# Nanobody variants against thymidylate kinase

Target, thymidylate kinase: MKKGKFIVIEGTDGSGKKTQADILLKRLRDESRDVSIFDFPQYGNKSAHFVERYLRGEYGGLEEVGPHKASIFYALDRFEAGEEIKKVLDSGGIALSNRYVGSNMGHQGAKFDDSFLRQEYFKWLYDLEFGLLGIPRPDLNIVLFVPPEVGQKLVDKKDKRDYTKGKKRDLHEENIDHLKKTAQVYREMVGLFPTEFVLVDCTDEGELMSIEDIHERVWDLVKKHIS

Starting nanobody, numbered sequentially: QVQLVESGGGSVQAGGSLRLSCAASGQTLSKLIVGWFRQAPGKEREGVAALLPKFDITYYADSVKGRFTVSLDNAKNTVYLQMNSLKPEDTALYYCAALWSPAGPVDNLEDYDYWGQGTQVTVSA

Structure prediction before any mutation:
Amino acid sequence: MKKGKFIVIEGTDGSGKKTQADILLKRLRDESRDVSIFDFPQYGNKSAHFVERYLRGEYGGLEEVGPHKASIFYALDRFEAGEEIKKVLDSGGIALSNRYVGSNMGHQGAKFDDSFLRQEYFKWLYDLEFGLLGIPRPDLNIVLFVPPEVGQKLVDKKDKRDYTKGKKRDLHEENIDHLKKTAQVYREMVGLFPTEFVLVDCTDEGELMSIEDIHERVWDLVKKHIS
Amino acid sequence: QVQLVESGGGSVQAGGSLRLSCAASGQTLSKLIVGWFRQAPGKEREGVAALLPKFDITYYADSVKGRFTVSLDNAKNTVYLQMNSLKPEDTALYYCAALWSPAGPVDNLEDYDYWGQGTQVTVSA
């Protein structure tokens, strides 16, 4: 049997991960590929019970739970899907996921100000998920990326439309800091795991690309991995 | 510079059907993401359906799946929302919205650039 391929779409907030995953899914199926779609967290399933309670604040504040405990909740949710993903891959099919381990690296990793501690967290997470829990390892993680300077332009444009003036400055600074932290984490992820993550810049000459243009960049990467 | 005009709203008894229309001028809808949103009295506006015409991909809220269908007529530059098996809970002001295709989630209200004025749908028990 030919070995299947496991493709994951990750990305910064506002990068259109779900949209791009849906377009990719449709195109793969239109080309007669056997594709199974996965979406994490598996909201509504019993496996996501702890994730849902965590997000509702039922275990206390997000900082009280901390990144390691939160990561365990998400890891168990992914563990539940692991056998189904493996079956798809063993059959020679394509598994396509909207979010996977990379989402925890980005989301929980952003909670570390110290880059050394963040990198130790990444190693711990890999040992937990791929080592102890033994979930399938992706063949390709595509990180849809909106550079922070482009994200700042979008915030500025939106503030002018929504506020008509006012508290623009305070929201500006907070949004900029968040975008910079997230971007730093994704660049670190790609730098530490360059054979697993490929960054797709969602901009061309400082402007957001169209959904179609972003999709074609995603397709070029996927095509190489599934041929 | 897209202008959107909704029509087709009205009153209907539960179990009935209505078709909403959203006619556009200024740009061809097939190049945009088009969404339908609704706002019931005292509630927040919510996404109902969306269409990525270029890719022939549609999205539906769980509450309307199997009952509502979105489609585009390119010749009339008009998107439709066919609403079947209507329930009193579907009573709301319905809005058409459009987004030039930047990266972003299709159901985020704050990302849609162009909005219609809305058309009222009332479903009586």

All structures and outcomes here are model predictions, untested by experiment.

## CDR3 beside the target's L208–I211 stretch

What does S101N + N108E do to the starting nanobody, where S101 grazes target M209 and S210 and N108 has no steady contact?

Prediction: The pair is tolerated, with no clear gain, so the starting design remains the baseline. The pose shifts, N101 brushes target L208, and E108 finds no partner.

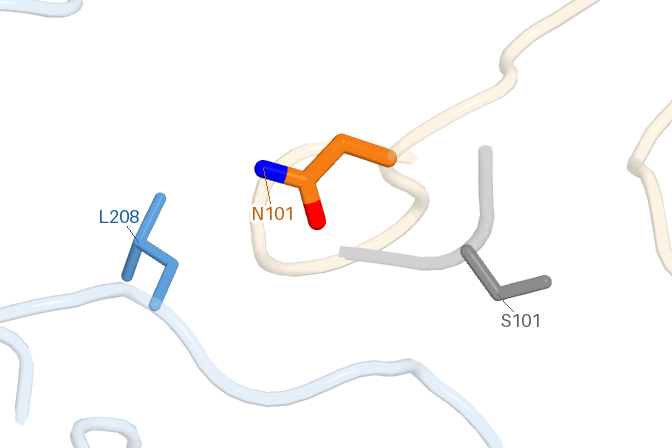
S101N near target L208, with the old binder overlaid on the new pose (old side chain gray, new orange, target blue). Only one of the repeated predictions is pictured each time, with dashes for its possible hydrogen bonds; the text follows the consensus of the predictions, so the two can differ.

What about P102R + N108E, given that P102 only skims target L208, M209 and I211?

Prediction: Affinity increases greatly, and this variant becomes the baseline. Binder S101 gains a hydrogen bond to target E212, and A103 a backbone-to-backbone bond with target M209, though F55 loses its packing on target I211. R102 lies near the like-charged target K157 and E108 remains unpaired, so the benefit may come from CDR3 settling differently.

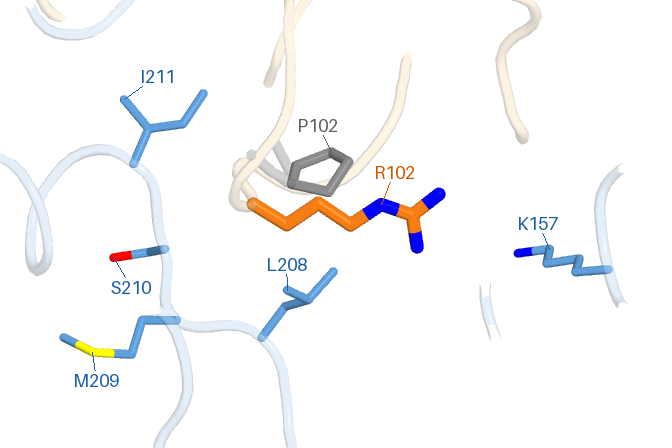
P102R with target K157 and L208–I211.

## CDR2 and CDR3 along the target's helices

Binder F55 rests against target I23 and E212, while V106 packs on target T19 and shares a backbone hydrogen bond with it. How does F55E + V106A fare?

Prediction: It is severely damaging, and no reliable pose emerges. Both changes remove nonpolar surface, and E55 could also repel target E212.

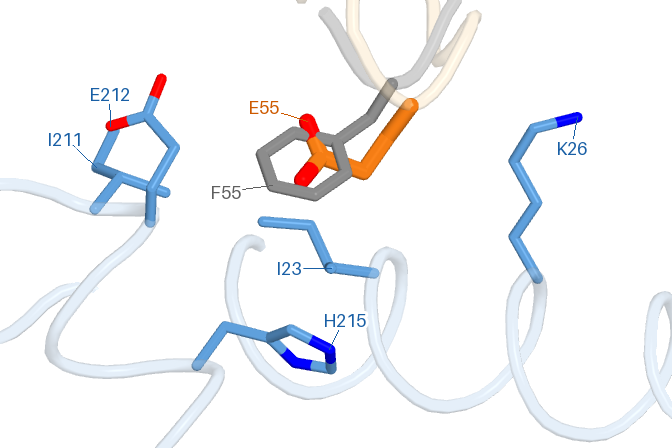
F55E overlaid on the earlier pose, with target I23, K26, I211, E212 and H215.

Binder K54 lies against target E212, and S101 hydrogen-bonds to it. What follows from K54R + S101K?

Prediction: Affinity falls sharply, leaving the binding mode uncertain. Positive charge would seem to suit a glutamate, but the larger side chains may not fit here.

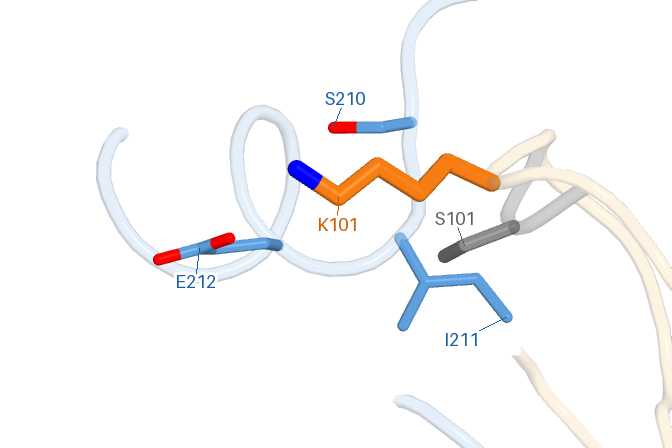
S101K with target S210, I211 and E212.

What happens with G104S + P105A, where G104 skims target G14–G16, T19 and I211, and P105 packs on target G14 and G16?

Prediction: The pair is very damaging. S104 grazes only target I211, and A105 has no steady contact. Glycine's flexibility and proline's ring probably shape a turn that fits this target loop.

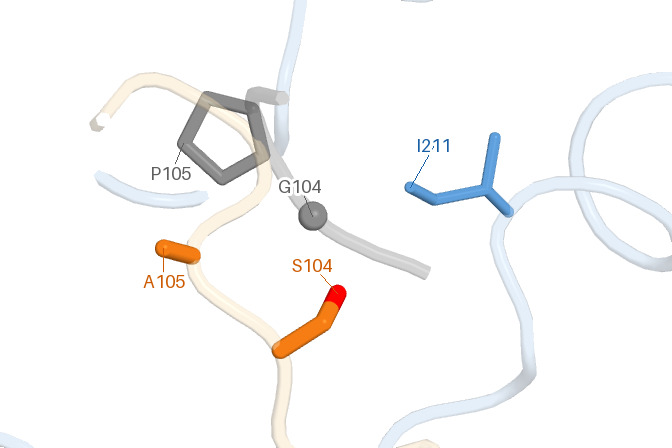
G104S + P105A near target I211, with the old binder overlaid on the new pose.

Binder L52 packs against target I23, and D107 brushes target K18 and T19. What does L52I + D107S bring?

Prediction: Affinity decreases. I52 merely grazes target T19, I23 and I211, and S107 loses touch, although F55 gains packing on target H215. Isoleucine branches nearer the backbone and may reach I23 less well.

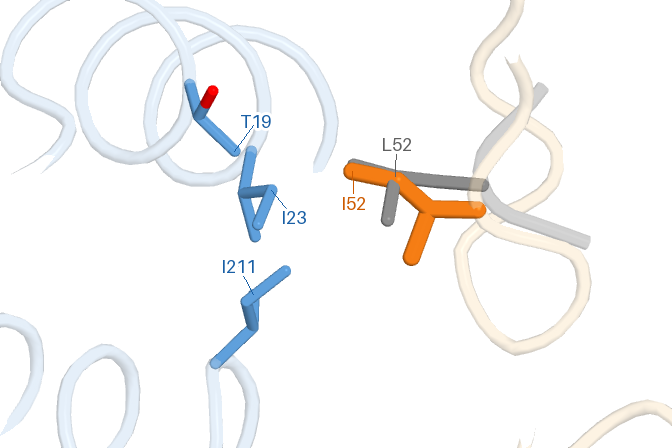
L52I with target T19, I23 and I211.

And L52I + Y59H, which also replaces a tyrosine that packs on and hydrogen-bonds to target D22?

Prediction: The damage is heavy, with no trustworthy pose. Histidine may be too short to reach target D22, adding to any cost of I52.

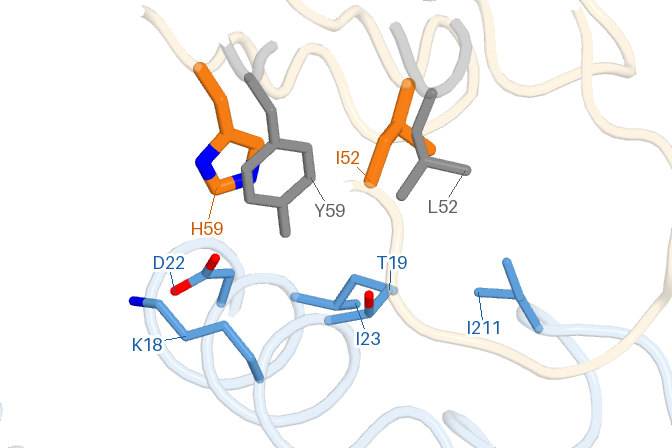
L52I + Y59H with target K18, T19, D22, I23 and I211.

## The CDR3 tip and the CDR2 strand

Binder A103 packs on target L208 and pairs backbones with target M209, while P105 rests on target G14 and G16. What is the effect of A103L + P105Y?

Prediction: Affinity drops steeply, and the model cannot place the nanobody with confidence. Larger side chains probably crowd a tip that sits close to the target backbone.

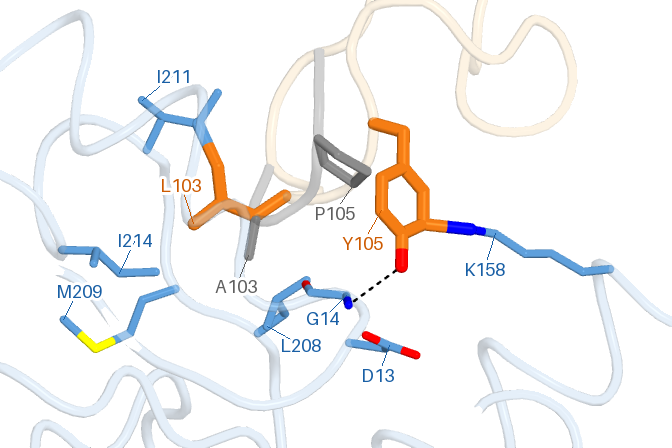
A103L + P105Y with target D13, G14, K158, L208, M209, I211 and I214.

How does Y59I + R102F fare, with Y59 bonded to target D22 and R102 near target K157?

Prediction: It is strongly damaging and yields no dependable pose. Any relief of charge repulsion is apparently outweighed, perhaps because isoleucine lacks the hydroxyl that bonds to D22.

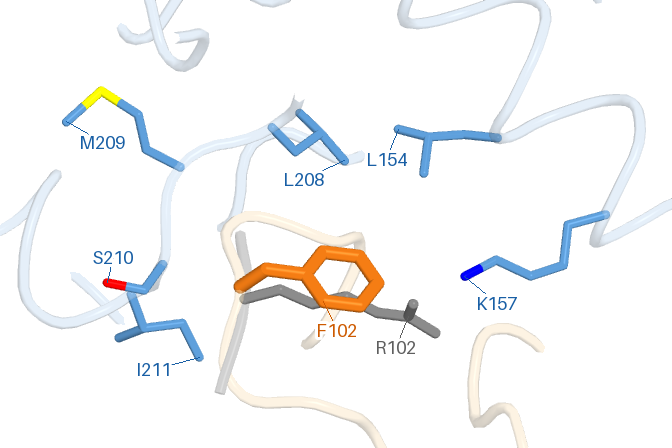
R102F with target L154, K157 and L208–I211.

Binder I57 packs across target D22, I23 and K26, and D113 grazes target K157. What comes of I57V + D113S?

Prediction: There is a large decrease in affinity. V57 keeps target I23 and K26 but loses D22, and S113 has no steady contact. Binder F55 gains target H215, but P105 loses G14 and V106 loses T19, suggesting that these small changes disturb the wider fit.

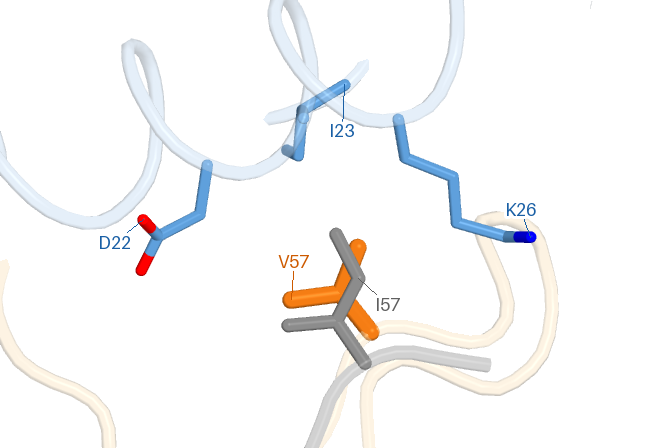
I57V with target D22, I23 and K26.

What about D56L + T58A in CDR2, where D56 brushes target K26 and T58 has no steady contact?

Prediction: The pair is advantageous and joins the baseline. L56 still only brushes K26 and A58 stays out of contact, but binder Y59 now packs on target K18. The changed residues' contacts do not explain the gain, which may reflect a small adjustment of CDR2.

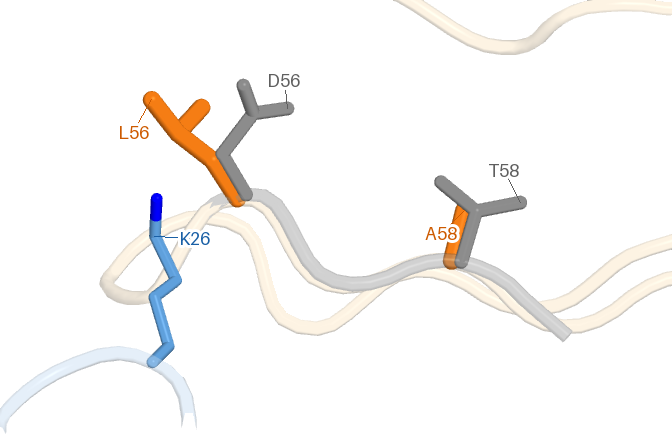
D56L + T58A with target K26.

## Contacts around target G14, I23 and M209

Binder A103 meets target L208 and M209, and G104 skims target G14–G16, T19 and I211. What does A103G + G104V do?

Prediction: Affinity decreases greatly. G103 keeps the backbone bond to M209 but loses packing on L208, and V104 grazes target G14, L208 and I211. Binder K54 gains a salt bridge to target E212, yet S101 loses both its hydrogen bonds (to target E212 and the I211 backbone) and Y59 loses target K18. Valine's bulk may displace the loop.

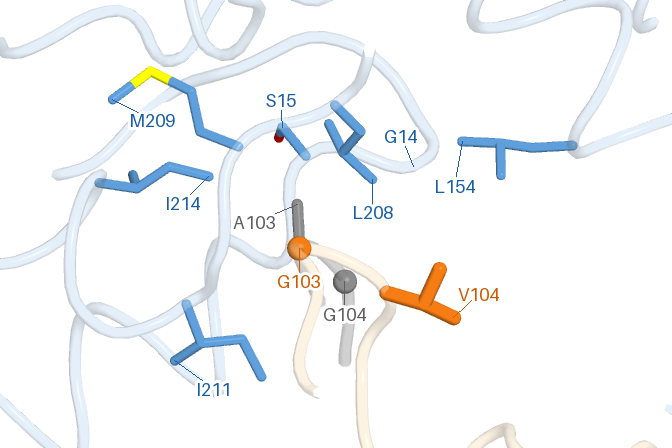
A103G + G104V with target G14, S15, L154, L208, M209, I211 and I214.

What if the changes are L52S + A103G, at residues that pack on target I23 and L208 respectively?

Prediction: This is highly damaging, and no convincing complex forms. Both changes likely strip away nonpolar contact.

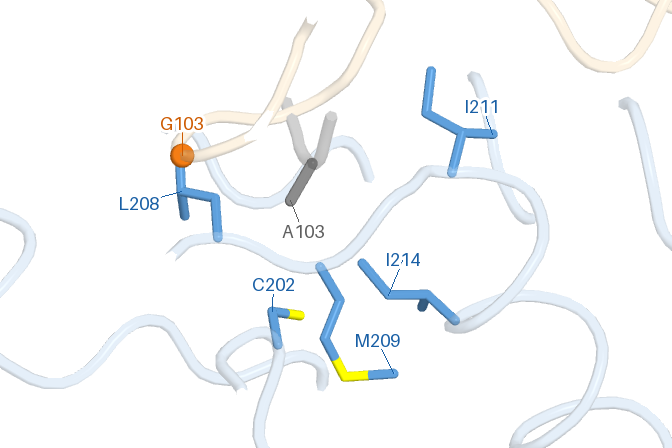
A103G overlaid on the earlier pose, with target C202, L208, M209, I211 and I214.

In CDR1, S30 barely reaches target E212, while binder Y59 engages target K18 and D22. How does S30N + Y59I turn out?

Prediction: Affinity falls a long way, with the pose unresolved. Losing the tyrosine is the likelier cause, since every variant replacing it fares badly, although none changes it alone.

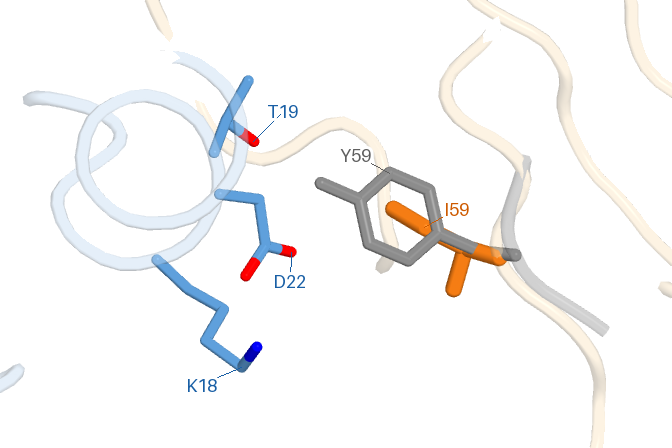
Y59I with target K18, T19 and D22.

Binder F55 covers target I23 and E212, and P105 sits on target G14. What results from F55L + P105S?

Prediction: The combination is very damaging, without a credible pose. Leucine stays hydrophobic but may not match the ring's broad surface, and serine probably loosens the turn.

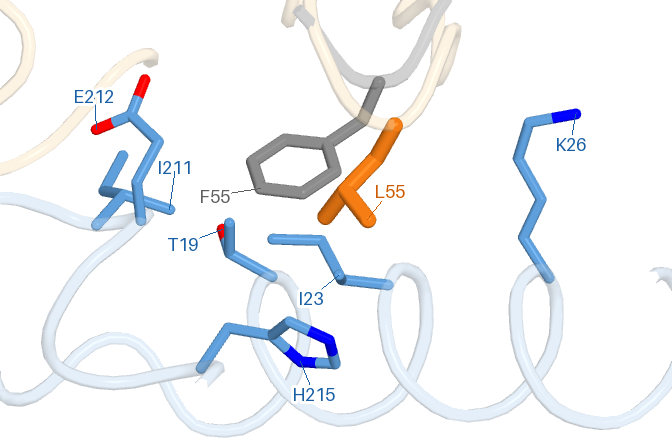
F55L overlaid on the earlier pose, with target T19, I23, K26, I211, E212 and H215.

What about S101G + A103W, where S101 hydrogen-bonds to target I211 and E212, and A103 lies against target L208 and M209?

Prediction: Affinity decreases sharply, and the placement is unreliable. Glycine has no hydroxyl to offer, and tryptophan is probably too large for alanine's spot.

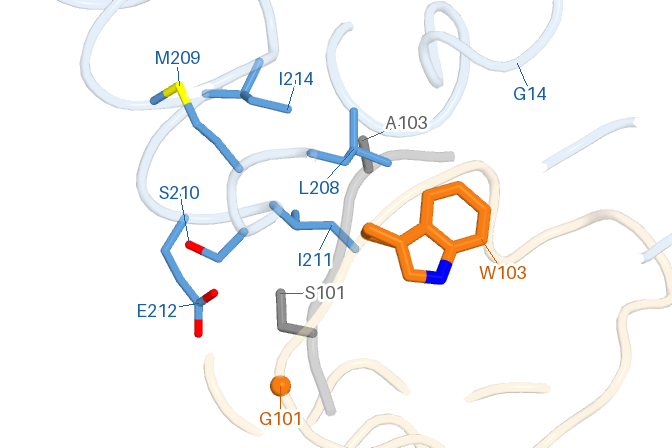
S101G + A103W with target G14, L208–E212 and I214.

How does S101W + G104N fare, replacing that same serine and the glycine that skims target G14–G16?

Prediction: It is severely damaging, with no well-defined pose. Tryptophan is unlikely to reproduce serine's hydrogen bonds, and asparagine may crowd the target loop.

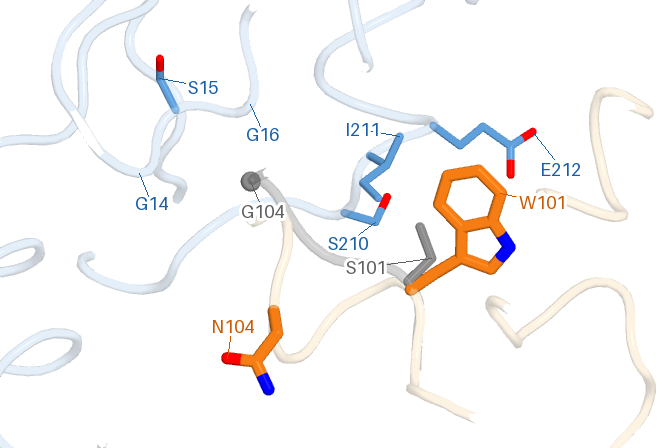
S101W + G104N with target G14–G16 and S210–E212.

## What this target wants from a binder

The best design carries D56L + T58A + P102R + N108E. It has a confident modelled interface and a predicted affinity far above that of the start.

Its sequence: QVQLVESGGGSVQAGGSLRLSCAASGQTLSKLIVGWFRQAPGKEREGVAALLPKFLIAYYADSVKGRFTVSLDNAKNTVYLQMNSLKPEDTALYYCAALWSRAGPVDELEDYDYWGQGTQVTVSA

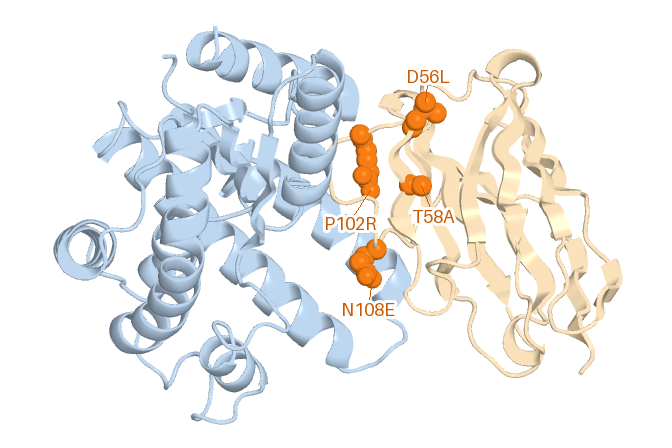
The final complex, with the target pale blue, the binder pale orange and the changed side chains as orange spheres.

The predictions favor a nonpolar CDR2 face over target I23: leucine at 52, phenylalanine at 55 and isoleucine at 57. Beside it, tyrosine at 59 packs on target K18 and hydrogen-bonds to target D22. Binder I33 and K54 rest on target I211 and E212, respectively.

In CDR3, they favor a compact tip: serine at 101 for hydrogen bonds to target I211 and E212, alanine at 103 against target L208 and M209, and glycine and proline at 104 and 105 beside target G14. In the best design, R102 packs on target L208 and D111 forms a salt bridge with target R161.

The models argue against adding bulk at 103–105, trimming the CDR2 packing residues or replacing Y59. Both predicted gains come from changing residues with little or no target contact. Because every variant pairs two changes, each single residue's role remains an inference.